# Antibody replacements against Imm1, round by round

Target, the immunity protein Imm1 from Streptomyces ipomoeae: MLARYFDPEADEPRERTVTDAAEVATLLVELTGMGAGSGRGAPALELEADNGSALSIGPTPHGDVLLWTDPLEDTFHSIGDRSREGTVVFDYFGSYTEVPMESVVPRELALGAARAFLTTGSPVTEELTFEPD

Starting antibody Fv, numbered sequentially along each chain: VH: EVQLQESGPSLVKPSQTLSLTCSVTGDSVTSHSRSWIRKFPGNKLEYMGYIIEDGNPYYHPSLKSRISITRDTSKNQYYLQLNSVTTEDTATYYCASLPSGVWGAGTTVTVSS VL: DIVLTQSPATLSVTPGDSVSLSCRASQSVKNFLHWYQQKSHESPRLLIKYTDQLHSGIPSRFSGSGSGTDFTLSINSVETEDFGMYFCQQDRRRLYTFGGGTKLEIK

Predicted starting complex, target first:
């Protein structure tokens, strides 16, 4: 599956094929280390399925934010703990992206969604809630 | 510092295979996604396809049955092969790395009997 | 396919004028929209990437704006070297496409 992210140091997009959630986990660790100086947070990772759907994972110090576009172009966001207040920030291909803290989920749930997406083209799992934008 | 340069025939007969080479200098061919784009008479640009850092190619669906993009890392080159050409394939062909903005100079290919 | 429709097809201006070039996508491309300039007998040159990011070495009189389906390239105080073709390009979907172009010419 095609994975894309913005490299803020090179000022360029990067693309590679990923085949499993372990490769996604390695990339997320690398991306988390890249955003320290930009003021936009860590760069998002975006997976693109053959059916035209996409899963974006925005790493933050508090966990990951998941954004999903399905094959019909409907958009969804992850929901973690709704009682959490404030916002988190990540870098979506050079765009400062600020979202509610309630959208943040633990890394292990983000990786579960990535695994489902790699296998089926859908990030939907029993452990993770997506809501329409 | 990074340069891309196209090479290949300027004239190809209908039904033949068009083969172009892009030579990369100042960078490894595997460091970025590498593209083939063509410009038709009348200033229309077409994104033909590209090969990503790991060597997997992606093609425009209208060309998928007759296009191949490959590379040779030891020569630091990547290639376009377009089968069964017609006069409608007459264009200026560019190798490029997009959106990073590095383009070759372009090579004009005429398909004619 | 995502179709990119550029307007106007031709824009005739005097140096010193400020202009805006439009690119409209048939479906959302998020921020995955880029602008290129091509002068006669030259290769295309990247001006703007990801909607509004000015490419290194491009004069600050160029700027980009928009989102989703509607995008604008602006040139503040056109200079004589700015005449030529301008193309938008999207890479949100693997059917990457170019717009039909806008010709910026001297009045």
């Amino acid at each position: 599956m095609l994975a894309r992210y913005f490299d803020p140091e090179a000022d360029e997009p990067r693309e590679r094929t990923v085949t499993d959630a372990a490769e996604v986990a390695t990339l997320l660790v690398e991306l988390t280390g890249m955003g320290a100086g930009s003021g936009r947070g860590a760069p998002a990772l975006e997976l693109e399925a053959d059916n035209g759907s996409a899963l974006s994972i925005g790493p933050t110090p508090h966990g990951d934010v998941l954004l999903w576009t399905d094959p019909l172009e409907d958009t969804f966001h992850s929901i973690g703990d709704r009682s959490r207040e404030g916002t988190v920030v990540f870098d979506y291909f050079g765009s400062y992206t600020e979202v509610p803290m309630e959208s943040v989920v633990p890394r292990e749930l983000a990786l579960g969604a990535a695994r489902a997406f790699l296998t089926t083209g859908s990030p939907v799992t029993e452990e993770l809630t997506f809501e329409p934008d | 510092e990074v340069q891309l340069q196209e090479s290949g025939p300027s004239l190809v007969k209908p039904s033949q295979t068009l083969s172009l080479t892009c030579s990369v200098t100042g960078d490894s061919v595997t460091s970025h996604s590498r593209s083939w784009i063509r410009k038709f008479p009348g200033n229309k640009l077409e994104y033909m396809g590209y090969i990503i850092e790991d060597g997997n190619p992606y093609y425009h669906p209208s060309l998928k049955s007759r296009i191949s993009i490959t590379r040779d890392t030891s020569k630091n080159q990547y290639y376009l092969q377009l089968n069964s050409v017609t006069t409608e394939d007459t264009a200026t062909y560019y190798c490029a790395s997009l959106p990073s903005g590095v383009w070759g100079a372009g090579t004009t290919v005429t398909v004619s009997s | 396919d995502i179709v990119l429709t550029q307007s106007p097809a031709t824009l005739s201006v005097t140096p010193g004028d400020s202009v805006s070039l439009s690119c409209r996508a048939s479906q959302s491309v998020k921020n995955f929209l880029h602008w290129y300039q091509q002068k006669s007998h030259e290769s295309p040159r990247l001006l703007i990437k990801y909607t509004d990011q000015l490419h290194s070495g491009i004069p600050s009189r160029f700027s980009g704006s928009g989102s989703g389906t509607d995008f604008t390239l602006s040139i503040n105080s056109v200079e004589t070297e700015d005449f030529g073709m301008y193309f938008c390009q999207q890479d949100r979907r693997r059917l990457y496409t170019f717009g039909g172009g806008t010709k910026l010419e001297i009045k």

Every structure and outcome here is a computed prediction, and none comes from an assay.

## Round 1

Q: Heavy-chain E53, in CDR-H2, forms a salt bridge with target R14. Is E53→D a predicted improvement over the incumbent, the best design so far?

A: No, it's on par, so the incumbent stays. The shorter acid loses R14 and rests against target R16, suggesting that the bridge is dispensable.

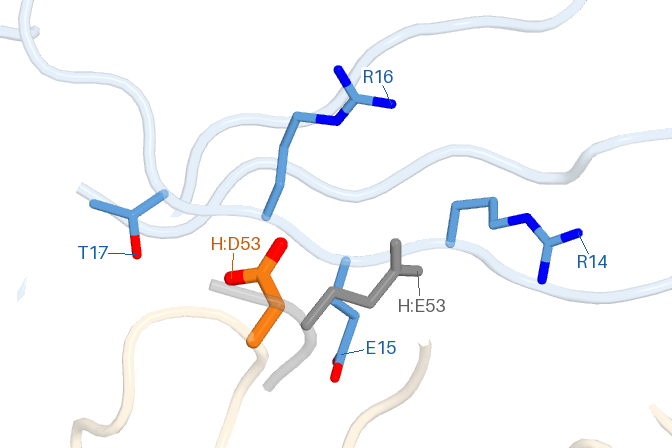
Heavy-chain E53→D near target R14 and R16, with the old side chain gray, the new one orange and target residues blue. Here and below, any dashes link polar atoms that lie close in one sampled model; the text counts only contacts that most of the models share.

## Round 2

Q: Heavy-chain H32 and D54 hydrogen-bond to target E12 and T17, respectively, and light-chain R92 pairs with target E73. Verdict on heavy-chain H32→V + D54→Y + light-chain R92→N?

A: Strongly detrimental, by prediction. No reliable binding arrangement emerges. Disturbing three polar contacts may be too much, but no single replacement can be blamed.

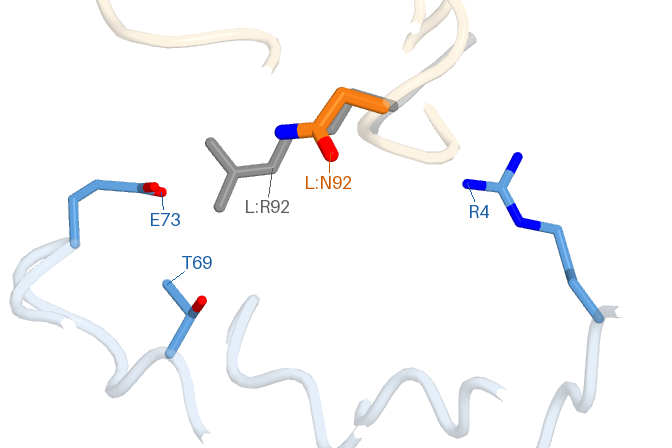
Light-chain R92→N with target R4, T69 and E73.

## Round 3

Q: Heavy-chain D54 bonds to target T17, light-chain N31 bonds to the backbone of target Y92 and F93, and light-chain Y50 lies against target F6 and F93. Good or bad for predicted binding: heavy-chain D54→M + light-chain N31→F + Y50→W?

A: Bad, and the antibody's placement becomes uncertain. Methionine and phenylalanine cannot replace the side-chain hydrogen bonds of aspartate and asparagine, which may contribute.

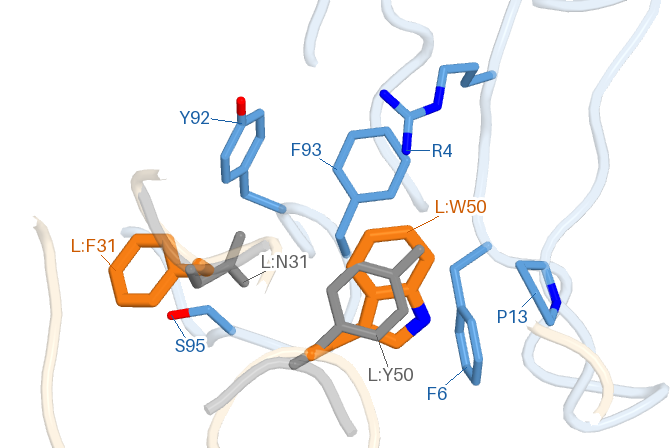
Light-chain Y50→W and N31→F near target F6, Y92 and F93.

## Round 4

Q: Heavy-chain P99, in CDR-H3, sits against target P13. Will the modelled target be bound less tightly after P99→E?

A: No, about equally tightly, and the incumbent stays. Glutamate also touches P13, so this contact apparently does not require a ring.

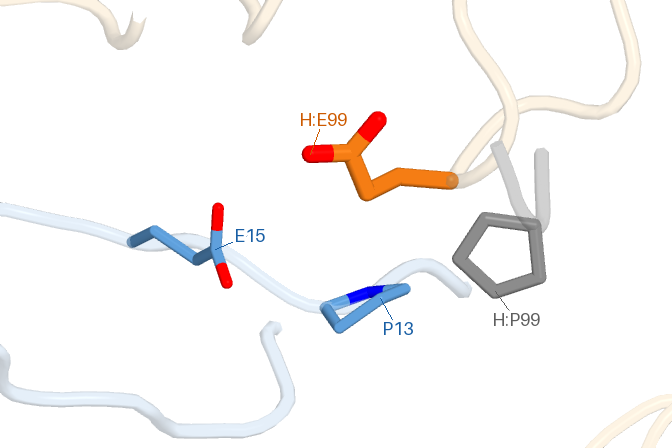
Heavy-chain P99→E with target P13 and E15.

## Round 5

Q: Heavy-chain E53 pairs with target R14, and light-chain N31 bonds to the target's Y92 and F93 backbone. Light-chain R93 engages target G52 and E73. Suppose heavy-chain E53→N + light-chain N31→W + R93→W were introduced. What would happen to predicted binding?

A: It would probably weaken greatly. The model finds no convincing complex. Two bulky rings may crowd polar sites, though their effects cannot be separated.

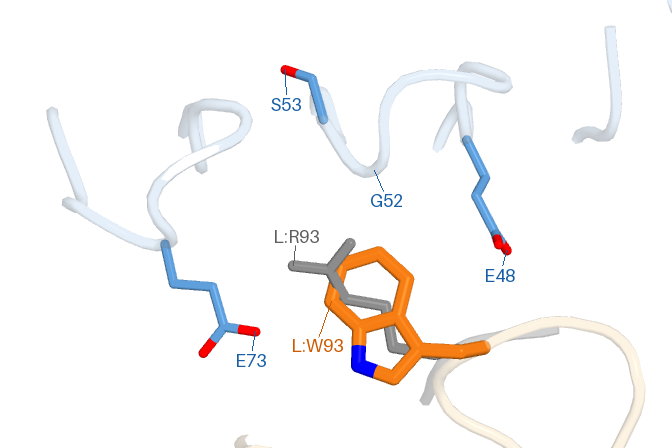
Light-chain R93→W near target E48, G52 and E73.

## Round 6

Q: Heavy-chain I52 touches target L2, E15, R16 and T17, heavy-chain S100 touches target E12, and light-chain Y50 meets target F6 and F93. Is predicted binding impaired by heavy-chain I52→V + S100→Q + light-chain Y50→G?

A: Yes, impaired. Valine keeps only L2, glutamine grazes E12, and glycine makes no lasting contact. Lost packing across both chains is a plausible cause.

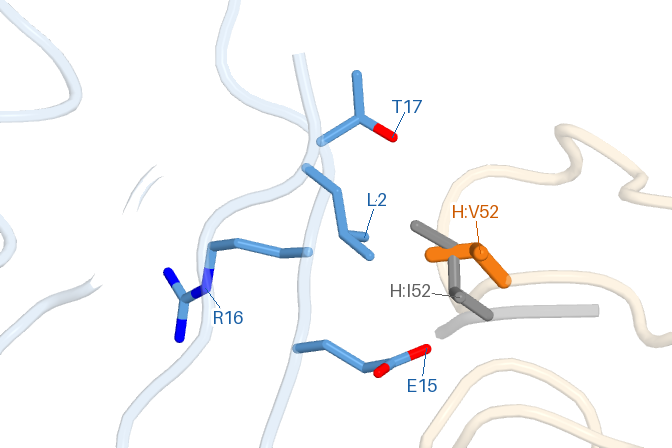
Heavy-chain I52→V with target L2, E15, R16 and T17.

## Round 7

Q: Heavy-chain R34, in CDR-H1, has no stable contact with the target. Is R34→W a predicted improvement over the incumbent?

A: Yes, an improvement, and it becomes the incumbent. Tryptophan makes no stable target contact either. Light-chain K49 gains packing with target F6 while a few other contacts disappear, which does not explain the gain. Better packing within the antibody is one possibility.

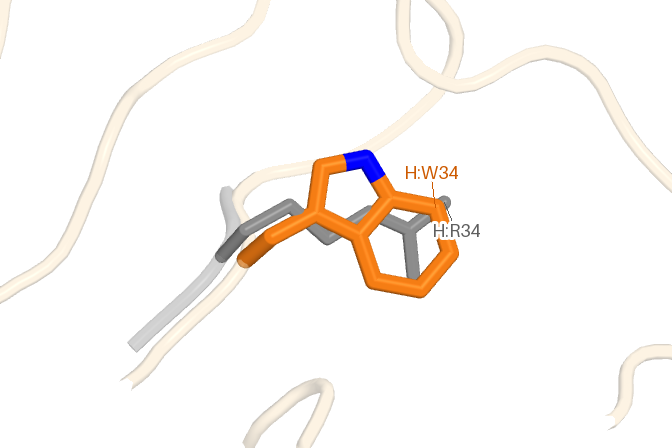
Heavy-chain R34→W, with no target residue close enough to draw.

## Round 8

Q: Light-chain K30, in CDR-L1, forms a salt bridge with target E46 and a hydrogen bond with target T69. Verdict on K30→S?

A: Detrimental in the model. Serine only brushes target S95, the antibody shifts, and light-chain N31 loses its bonds to the target backbone. A long side chain here may steady the loop against the target.

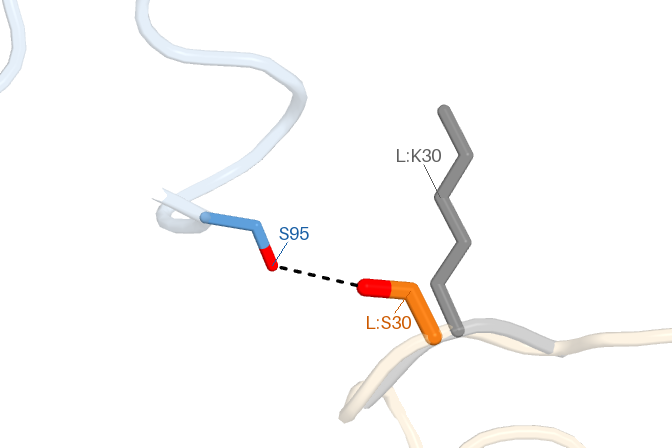
Light-chain K30→S near target S95, with the old binder laid onto the new pose.

## Round 9

Q: Light-chain F32, also in CDR-L1, nestles against target R4, Y92 and F93. Good or bad for predicted binding: F32→H?

A: Good, and it is carried forward. Histidine still meets Y92 and F93 and adds a hydrogen bond to Y92. Light-chain R94 also gains bonds to target E48 and A49. A polar ring seems well suited to a site offering both aromatic surface and a hydrogen-bond partner.

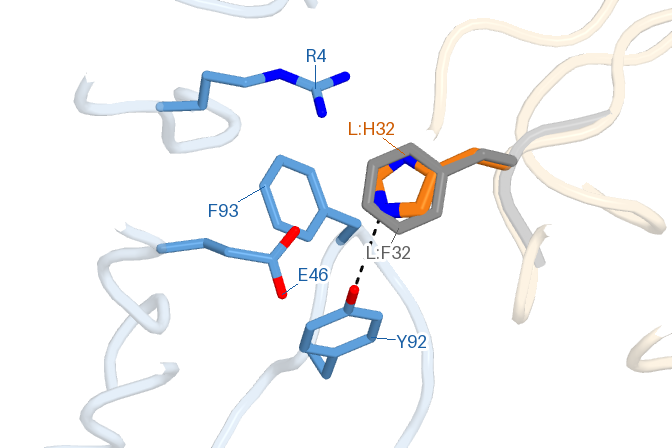
Light-chain F32→H with target R4, E46, Y92 and F93.

## Round 10

Q: Heavy-chain Y50 and N56 hydrogen-bond to target E15 and T17, respectively. Light-chain R93 bonds to the backbone of target G52 and pairs with target E73. Will the modelled target be bound less tightly after heavy-chain Y50→K + N56→S + light-chain R93→Q?

A: No, more tightly, and all three join the incumbent. Lysine forms a salt bridge with E15, serine keeps the T17 bond, and glutamine rests on G52. Light-chain Q27 and R92 pick up hydrogen bonds to E73 and G52, respectively. The new charge pair may help, but the credit belongs to the combination.

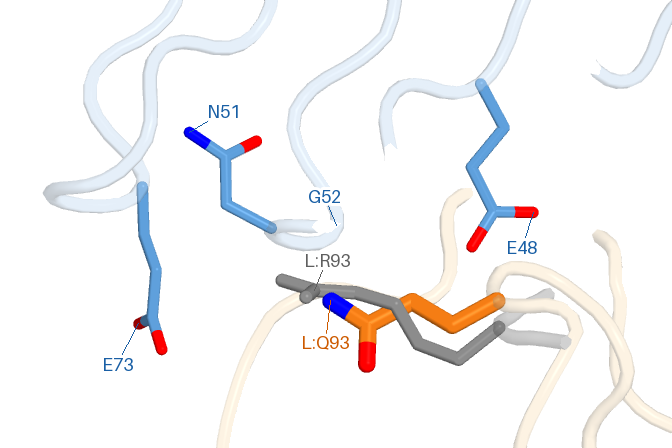
Light-chain R93→Q near target E48, G52 and E73.

## Round 11

Q: Heavy-chain H32 and S56 bond to target E12 and T17, respectively, while light-chain K30 pairs with target E46 and leans on target Y92. Suppose heavy-chain H32→S + S56→T + light-chain K30→R were introduced. What would happen to predicted binding?

A: Probably little change at all, so none is kept. Serine grazes target E12 and R14, threonine preserves the T17 bond, and arginine lies against target L67 and Y92. New packing may offset the lost polar contacts.

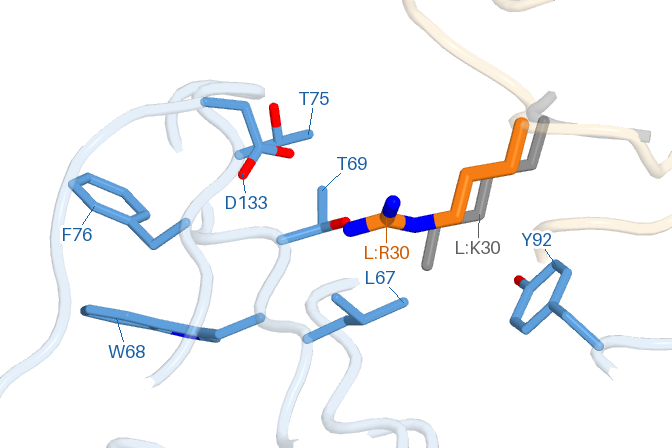
Light-chain K30→R near target L67, T69 and Y92.

## Round 12

Q: Light-chain H32 touches target Y92 and F93 and hydrogen-bonds to Y92. Is predicted binding impaired by H32→F?

A: Yes, severely. Phenylalanine touches both rings but cannot make the hydrogen bond, and light-chain R92 and Q93 lose target G52. Together with round 9, this suggests that histidine's polarity matters here.

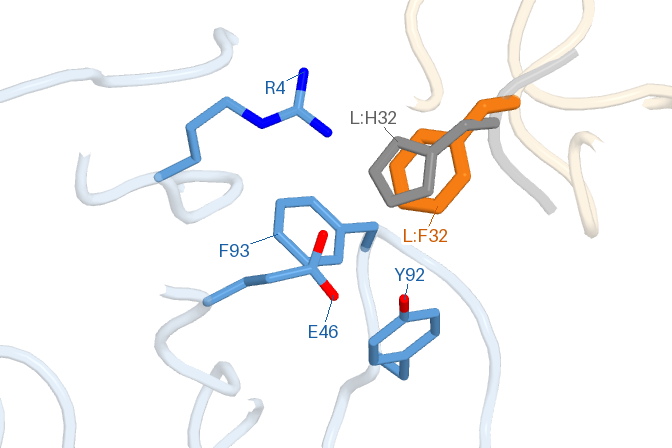
Light-chain H32→F with target R4, E46, Y92 and F93.

## Round 13

Q: Light-chain Y50, in CDR-L2, lies against target F6 and F93. Is Y50→F a predicted improvement over the incumbent?

A: No, it's on par, and tyrosine stays. Phenylalanine keeps both contacts and adds target P13. The hydroxyl appears unnecessary on this hydrophobic patch.

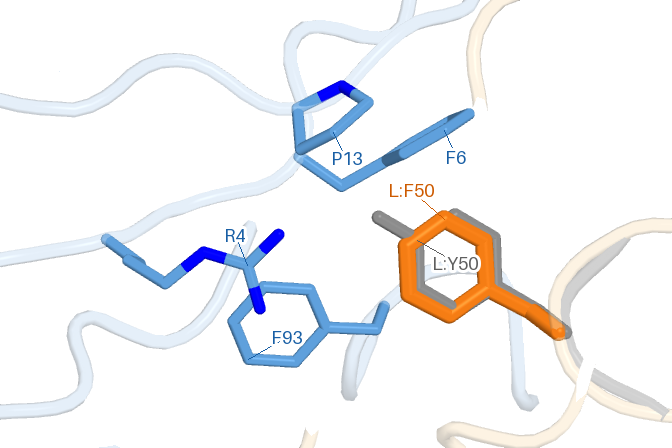
Light-chain Y50→F near target F6, P13 and F93.

## Round 14

Q: Heavy-chain I52 sits against target E15 and R16, light-chain Y50 against target F6 and F93, and light-chain Q93 against target G52. Verdict on heavy-chain I52→K + light-chain Y50→W + Q93→G?

A: Predicted to be strongly detrimental. Tryptophan keeps both aromatic partners, but lysine and glycine hardly reach the target. Heavy-chain D54 and S56 each lose a bond to target T17. A loosened CDR-H2 may contribute, though no replacement is isolated.

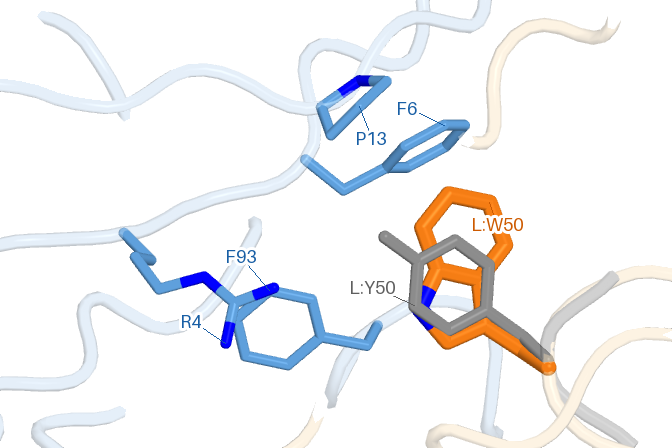
Light-chain Y50→W near target F6, P13 and F93.

## Round 15

Q: Light-chain K30 pairs with target E46 and leans on target Y92. Good or bad for predicted binding: K30→R alone?

A: Neither good nor bad, so lysine stays. Arginine gives up E46 but keeps Y92, touches target L67 and bonds to target T69. Given serine's result, a long basic side chain seems more important than that particular salt bridge.

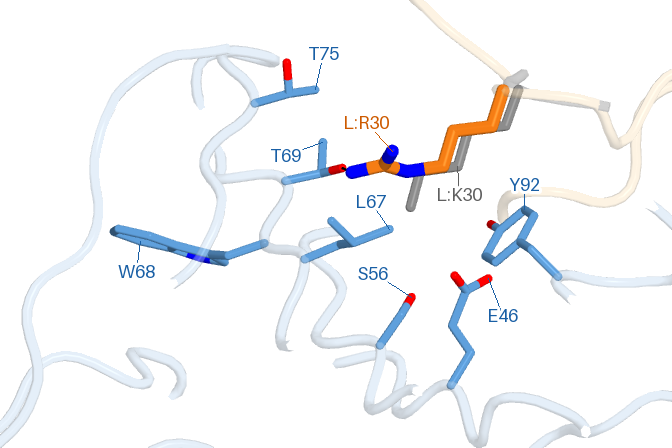
Light-chain K30→R near target E46, L67, T69 and Y92.

## What the predictions favor

The best design carries heavy-chain R34→W + Y50→K + N56→S and light-chain F32→H + R93→Q. It is predicted to bind far better than the start, with a confidently modelled interface.

Final sequence: VH: EVQLQESGPSLVKPSQTLSLTCSVTGDSVTSHSWSWIRKFPGNKLEYMGKIIEDGSPYYHPSLKSRISITRDTSKNQYYLQLNSVTTEDTATYYCASLPSGVWGAGTTVTVSS VL: DIVLTQSPATLSVTPGDSVSLSCRASQSVKNHLHWYQQKSHESPRLLIKYTDQLHSGIPSRFSGSGSGTDFTLSINSVETEDFGMYFCQQDRQRLYTFGGGTKLEIK

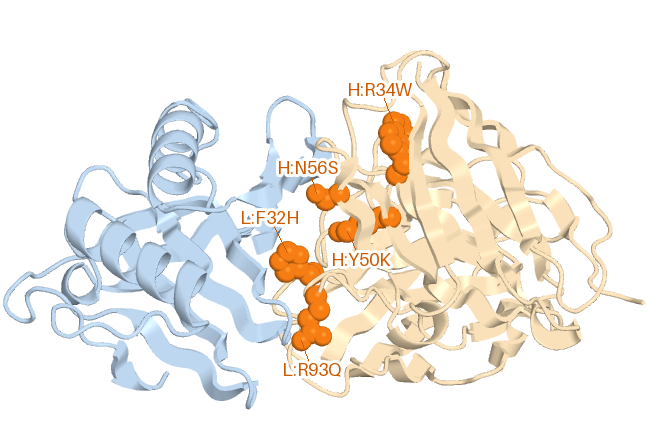
The whole final complex, with the target pale blue, the binder pale orange and side chains that differ from the start as orange spheres.

Around target Y92 and F93, the predictions favor histidine at light-chain 32, lysine or arginine at light-chain 30, and tyrosine or phenylalanine at light-chain 50. Light-chain N31 bonds to the backbone there. Light-chain D91, R94 and K49 supply complementary charges for target R4, E48 and D50, and D11, respectively, although none is varied.

Along the target strand holding E15 to T17, the favored design uses heavy-chain K50 for charge pairing, I52 for packing, and D54 and S56 for hydrogen bonds. Heavy-chain 53 and 99 each tolerate the one replacement tried alone. Tryptophan is favored at heavy-chain 34 despite making no stable target contact.

The clearest things to avoid are phenylalanine at light-chain 32 and serine at light-chain 30. The predictions also disfavor combinations that put bulky hydrophobic residues at light-chain 31 or heavy-chain 54, or that replace heavy-chain I52, though those positions are never tested alone.